Interviewer: The target is a YdhG-like domain-containing protein from the Bacteroidota/Chlorobiota group: MKAMNKNSQVDEYLAKLAHPMTAEIEKVREIILSAHPGIEETIKWNSPTFLYKGNMASYFMNAKKHVSLMFHKGAFIRDKSGLLEGDGKEGRVAKFVTIDEIMHRKQDLENIVIEWVRMQDKK

The starting design is a 64-residue minibinder: SLFKFKSYKSRRVYDRAIRKAKKGPGQMTAEETAYLANNMSDAELFEVYVQLAKIDDALAEAAQ

Predicted structure:
Amino acid sequence: MKAMNKNSQVDEYLAKLAHPMTAEIEKVREIILSAHPGIEETIKWNSPTFLYKGNMASYFMNAKKHVSLMFHKGAFIRDKSGLLEGDGKEGRVAKFVTIDEIMHRKQDLENIVIEWVRMQDKK
Amino acid sequence: SLFKFKSYKSRRVYDRAIRKAKKGPGQMTAEETAYLANNMSDAELFEVYVQLAKIDDALAEAAQ
Repeated sequence: MKAMNKNSQVDEYLAKLAHPMTAEIEKVREIILSAHPGIEETIKWNSPTFLYKGNMASYFMNAKKHVSLMFHKGAFIRDKSGLLEGDGKEGRVAKFVTIDEIMHRKQDLENIVIEWVRMQDKK
Repeated sequence: SLFKFKSYKSRRVYDRAIRKAKKGPGQMTAEETAYLANNMSDAELFEVYVQLAKIDDALAEAAQ
């Protein structure tokens, strides 16, 4: 079991930023990195960004009262849970407010990540 | 396809970010992100990130 492929660049970014919801951001990060061993992370566009055979999602760091995770091609991810919100042509967002909510929605988030991996593997 | 910007300066910051992204790996400075965040709606800014990711993926694909 490989818990996480943590990138020290992201660790340093989050520590310096001192976002009011850093604990929640870290919990979401932990879930995503643990969902599949091929998920990578880095900083792009001044935002922590997750990748698997292309850009998957970036945090929207301007939101101060919830964790927002933008799935750049979320409209194409098969999501039965309703976690992905929005009506744009390609992008979707997942929002979280508390640790308890994040843990309650953990499986939904994992399923979205696995579906992205499945989509990208079929290319 | 065109965003409704609050100001001409917001349009210029966006255009510069797009031009930089087309020349290499996606970059946006902390100043640029802060400016756009303070001068665009969240929905507009989400769309900027979608566009930047598309350009970045296309450049990575072309480099293969």

Where do they meet?

Designer: The binder's third helix lies across target strands and loops, touching Trp45, Asn55, Phe60, Met70 and His72, with salt bridges to target Lys44 and Glu90. Its second helix and a loop add further contacts. All structures and outcomes here are predictions, with no measurements behind them. Each variant is compared with the template, the best design so far.

Interviewer: Binder Thr33, in the second helix, touches and hydrogen-bonds to target Asn46. Is weaker binding predicted for threonine 33 to lysine?

Designer: No, comparable binding is predicted. Lysine stays against target Asn46 and hydrogen-bonds to its backbone and to target Tyr13 and Ser47. Immobilizing a flexible side chain may offset those bonds. Threonine stays.

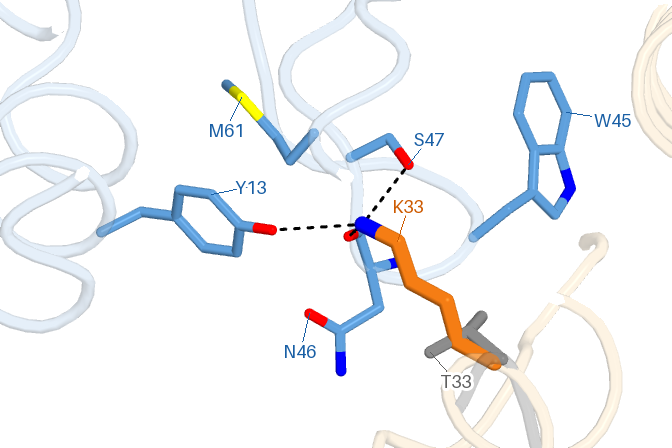
Threonine 33 to lysine, with the old side chain gray, the new one orange, and target residues including Tyr13, Asn46 and Ser47 blue. The close-ups each come from a single predicted structure, whose polar contacts are dashed; the text goes by what most predictions agree on, which may be fewer bonds.

Interviewer: In the third helix, binder Val50 rests against target His72. Does valine 50 to tyrosine make the binder less sticky?

Designer: Yes, it is predicted to be less sticky, so valine stays. Tyrosine reaches target Lys73 and hydrogen-bonds to Glu90, while binder Lys54 loses its salt bridge there. The ring may be too bulky for valine's place.

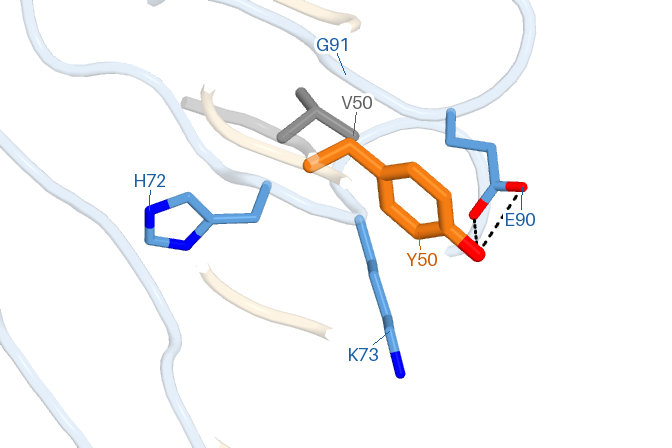
Valine 50 to tyrosine, near target His72, Lys73 and Glu90.

Interviewer: Binder Tyr49 hydrogen-bonds to target Ser47 and touches Met70. Does tyrosine 49 to glutamine make a better or worse binder?

Designer: Neither; predicted binding is comparable, and the template stands. Glutamine keeps the contact with target Met70 without the Ser47 bond, suggesting that bond is dispensable.

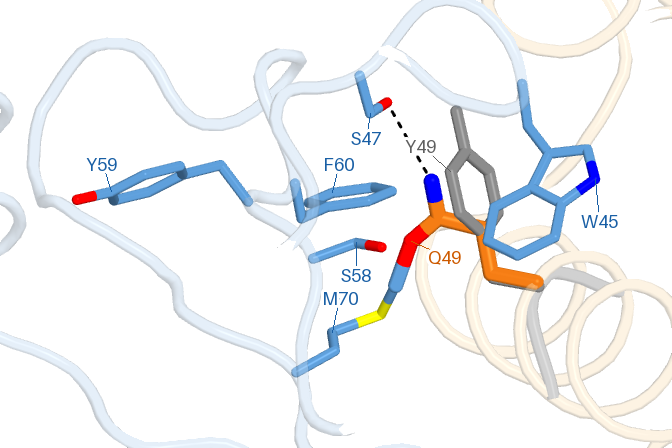
Tyrosine 49 to glutamine, near target Ser47, Phe60 and Met70.

Interviewer: At that same spot, is weaker binding expected from tyrosine 49 to aspartate?

Designer: Yes, far weaker binding is expected, and tyrosine stays. No reliable bound arrangement emerges, so there are no contacts to interpret. Since neutral glutamine is tolerated, a short, charged group beside target Met70 may be the problem.

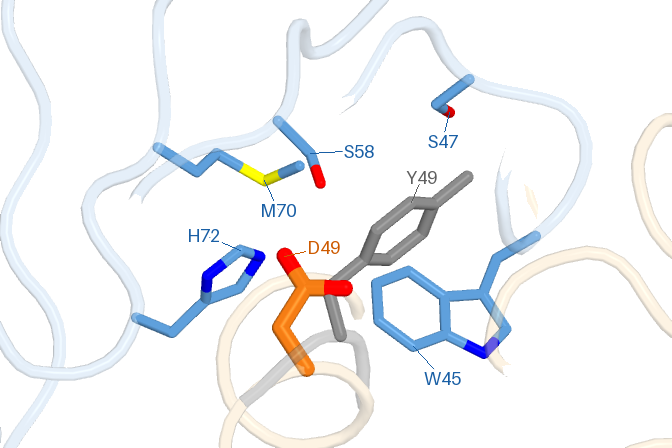
Tyrosine 49 to aspartate, laid onto the template's pose near target Trp45, Ser47 and Met70.

Interviewer: Binder Leu59, late in the third helix, has no consistent target contact. Is the binder less sticky with leucine 59 to aspartate?

Designer: No, it is modelled as about equally sticky. Aspartate also makes no lasting contact, which probably explains why charge is tolerated here. The change is not kept.

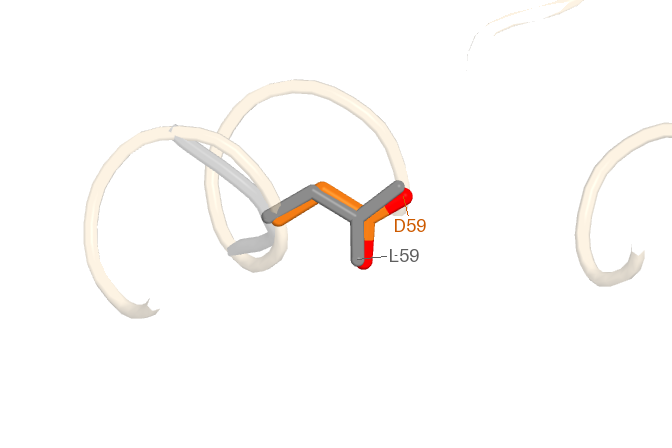
Leucine 59 to aspartate, with no target residue close enough to draw.

Interviewer: Binder Met28, in the loop, lies against target Trp45. Is methionine 28 to phenylalanine better or worse?

Designer: Better, by prediction, and it becomes the template. Phenylalanine also meets target Trp45, and its rigid ring may suit that flat indole. Binder Tyr49 gains contacts with target Trp45 and Phe60 but loses its Ser47 bond. Binder Ala53 gains a backbone hydrogen bond to target Asn55, while binder Ala37 leaves target Asn62.

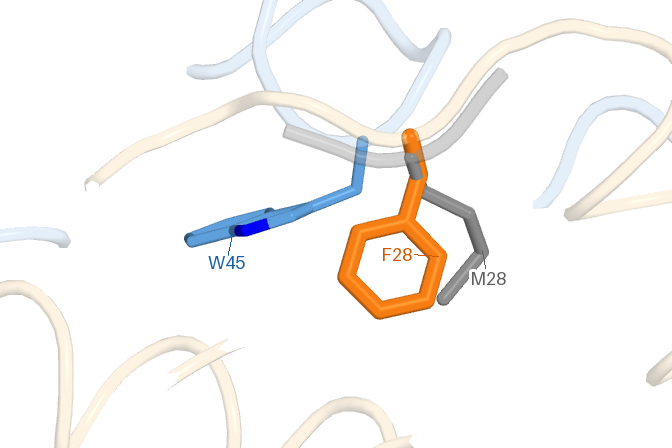
Methionine 28 to phenylalanine, beside target Trp45.

Interviewer: Binder Leu52 touches the same tryptophan from the third helix. Would leucine 52 to isoleucine be expected to bind less well than the template?

Designer: No, similar binding is expected. Isoleucine preserves the contact, presumably offering equivalent hydrophobic surface. Leucine stays.

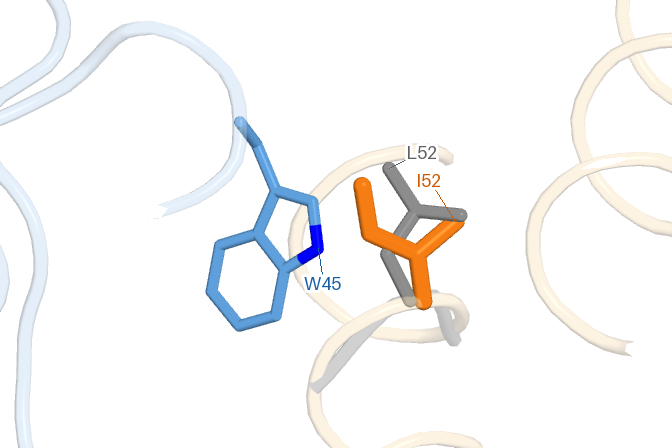
Leucine 52 to isoleucine, beside target Trp45.

Interviewer: Binder Ala53 sits against target Trp45, Asn55 and His72. Does alanine 53 to valine reduce stickiness?

Designer: Yes, predicted stickiness falls sharply, so alanine stays. Valine touches the same residues, but the backbone bond to target Asn55 disappears and binder Asp57 loses contact with target Gly54. The branched side chain probably props the helix away.

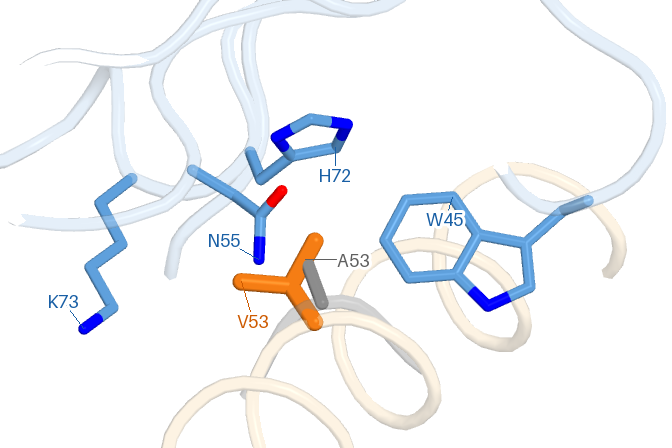
Alanine 53 to valine, near target Trp45, Asn55 and His72.

Interviewer: Binder Lys54 forms the salt bridge with target Glu90. Does lysine 54 to asparagine help or hurt?

Designer: Neither; computed binding is comparable. Asparagine hydrogen-bonds to target Lys73 and Glu90, which may compensate for the lost charge pair. The template keeps lysine.

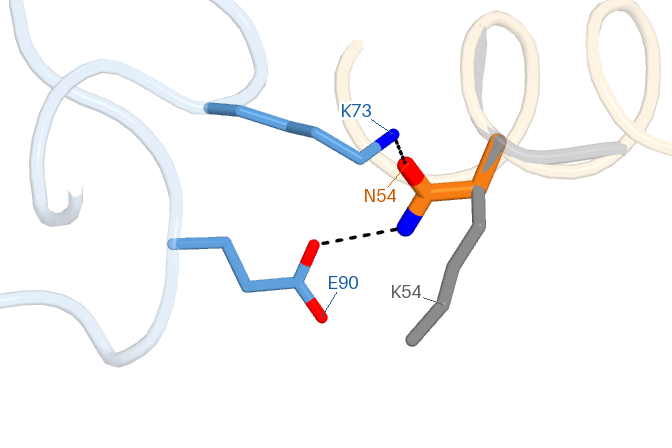
Lysine 54 to asparagine, near target Lys73 and Glu90.

Interviewer: Back at binder Leu52, against target Trp45, would you expect leucine 52 to methionine to weaken binding?

Designer: No, about the same binding is expected, and leucine remains. Methionine holds the contact. Binder Pro25 engages target Lys44 and Trp45, while binder Tyr49 and Ala53 lose interactions, so gains and losses may cancel.

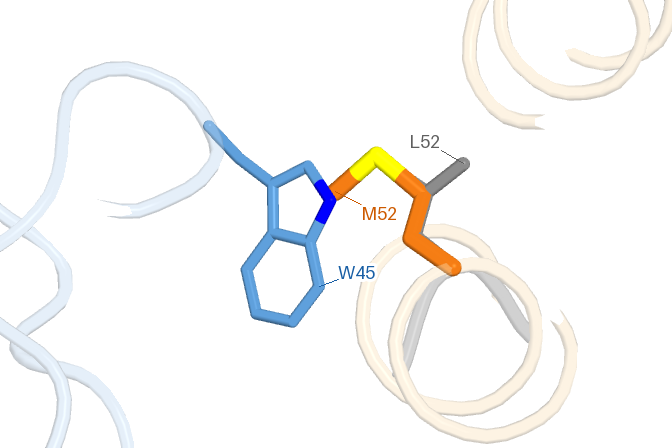
Leucine 52 to methionine, beside target Trp45.

Interviewer: Binder Phe28 also leans on target Trp45. Is the binder less sticky with phenylalanine 28 to tyrosine?

Designer: No, predicted stickiness is much the same. The ring still meets the tryptophan, and the hydroxyl apparently adds little. Phenylalanine stays.

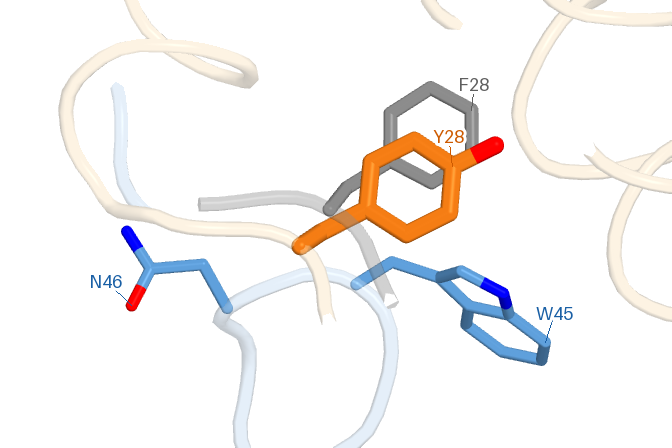
Phenylalanine 28 to tyrosine, near target Trp45 and Asn46.

Interviewer: Binder Gly26, in the loop, only grazes target Trp45. Does glycine 26 to phenylalanine give a better or worse binder?

Designer: A better one, as modelled, and it becomes the template. Phenylalanine lies against target Trp45, and their backbones hydrogen-bond. Binder Gln27 now touches target Ile43 and Lys44, bonding to the Ile43 backbone. Binder Thr33 loses some packing and binder Ala53 its backbone bond, but added surface and a less flexible loop plausibly outweigh that.

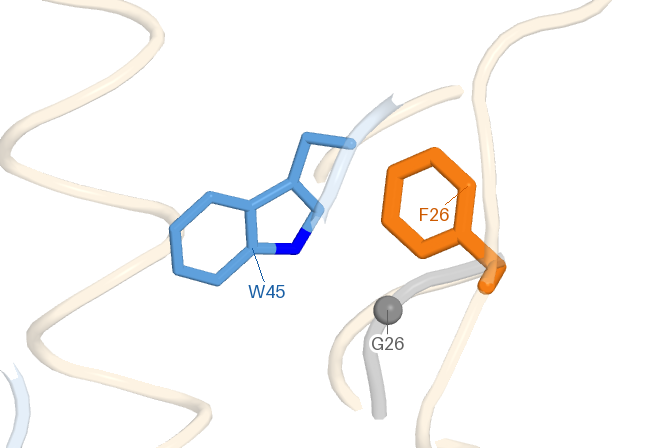
Glycine 26 to phenylalanine, beside target Trp45.

Interviewer: Binder Phe46, in the third helix, covers target strand residues Met70 and Val93. Is weaker binding predicted for phenylalanine 46 to threonine?

Designer: No, stronger binding is predicted, and this change is carried forward. Threonine keeps target Met70 and touches Gly91 instead of Val93. Those contacts don't explain the gain.

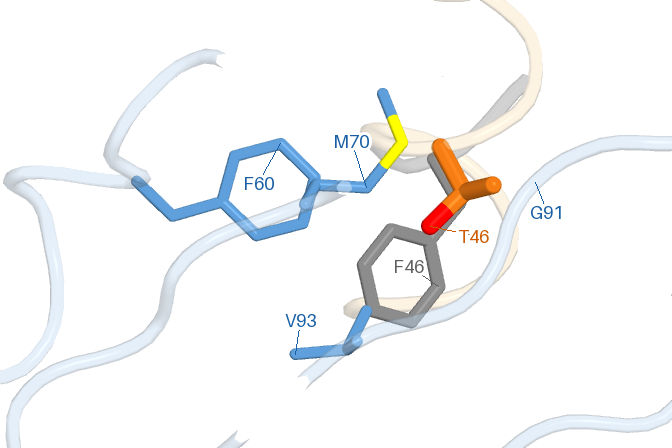
Phenylalanine 46 to threonine, near target Met70, Gly91 and Val93.

Interviewer: In this template, binder Ala37 in the second helix touches target Asn62. Does alanine 37 to aspartate reduce stickiness?

Designer: No, it is predicted to be about as sticky. Aspartate keeps the contact, and that polar loop residue seems to tolerate a charged neighbor. Alanine stays.

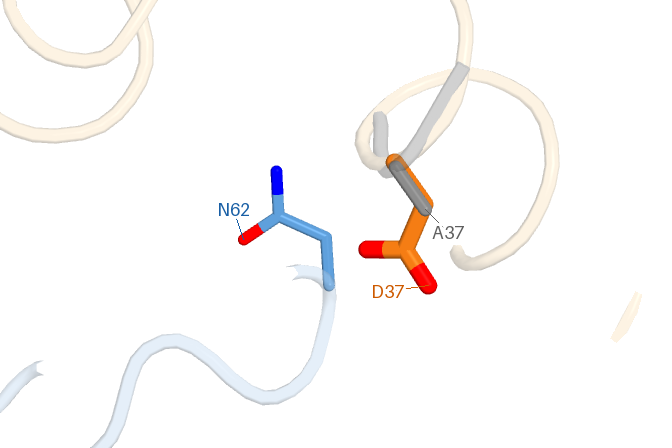
Alanine 37 to aspartate, beside target Asn62.

Interviewer: Binder Thr46 meets target Met70 and Gly91. Is threonine 46 to methionine better or worse?

Designer: Neither, by prediction, so threonine stays. Methionine keeps both contacts and adds target Arg92 and Val93. Touching more residues need not improve a design.

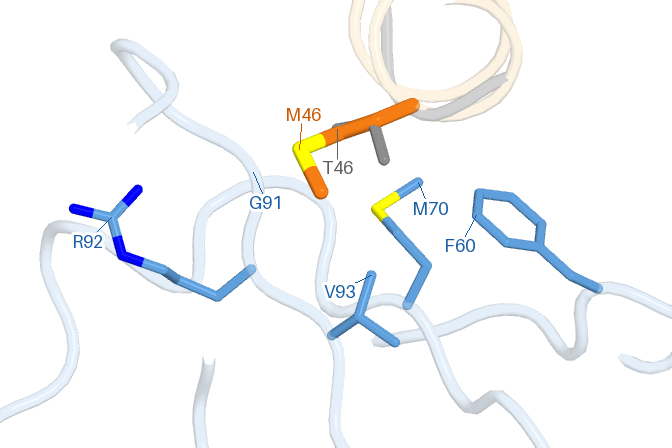
Threonine 46 to methionine, near target Met70, Gly91, Arg92 and Val93.

Interviewer: Binder Ala53 now rests on target Asn55 and His72. Is weaker binding expected from alanine 53 to tryptophan?

Designer: Yes, far weaker binding is expected, and alanine stays. Tryptophan additionally reaches target Trp45, Met56, Ala57, Ser58 and Met70. However, binder Phe26 and Tyr49 lose their hydrogen bonds to the target Trp45 backbone, and binder Asp57 leaves target Gly54. As with valine, bulk here seems to unseat the surrounding interface.

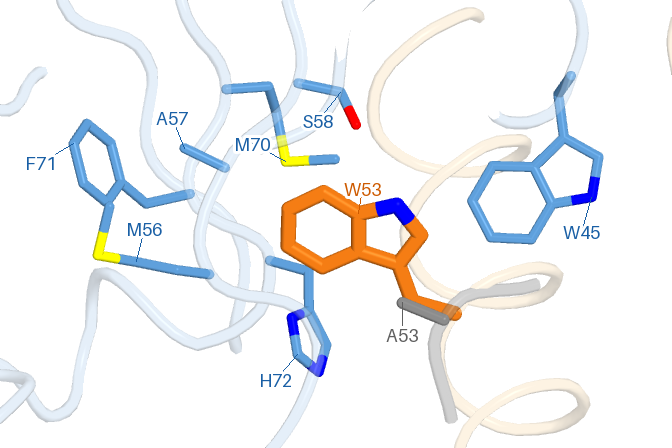
Alanine 53 to tryptophan, near target Trp45, Ser58, Met70 and His72.

Interviewer: Which design comes out best overall?

Designer: The one combining methionine 28 to phenylalanine, glycine 26 to phenylalanine and phenylalanine 46 to threonine. It is predicted to bind far better than the start, with a confidently modelled interface: SLFKFKSYKSRRVYDRAIRKAKKGPFQFTAEETAYLANNMSDAELTEVYVQLAKIDDALAEAAQ

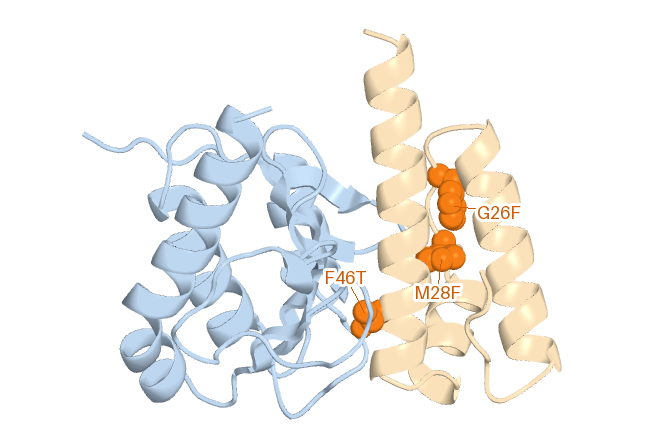
The whole final complex, with the target pale blue, the binder pale orange and side chains that differ from the start as orange spheres.

Interviewer: What does this target want from a binder?

Designer: The predictions favor surrounding target Trp45 with aromatic rings at binder positions 26 and 28 and a hydrophobic side chain at 52, while the binder loop hydrogen-bonds to the target's backbone. Against target Met70, they favor threonine or methionine over phenylalanine at binder position 46, and accept tyrosine or glutamine at 49.

Polar contacts complete the modelled interface. Binder Asp42 pairs with target Lys95, binder Asp56 with target Lys44, and binder Asp57 with target Asn55, though no variant tests these positions. Either lysine or asparagine at binder position 54 suits target Glu90.

The predictions disfavor tyrosine in place of binder Val50 and, much more strongly, aspartate at 49 or added bulk at 53, where alanine fits best of the residues tried.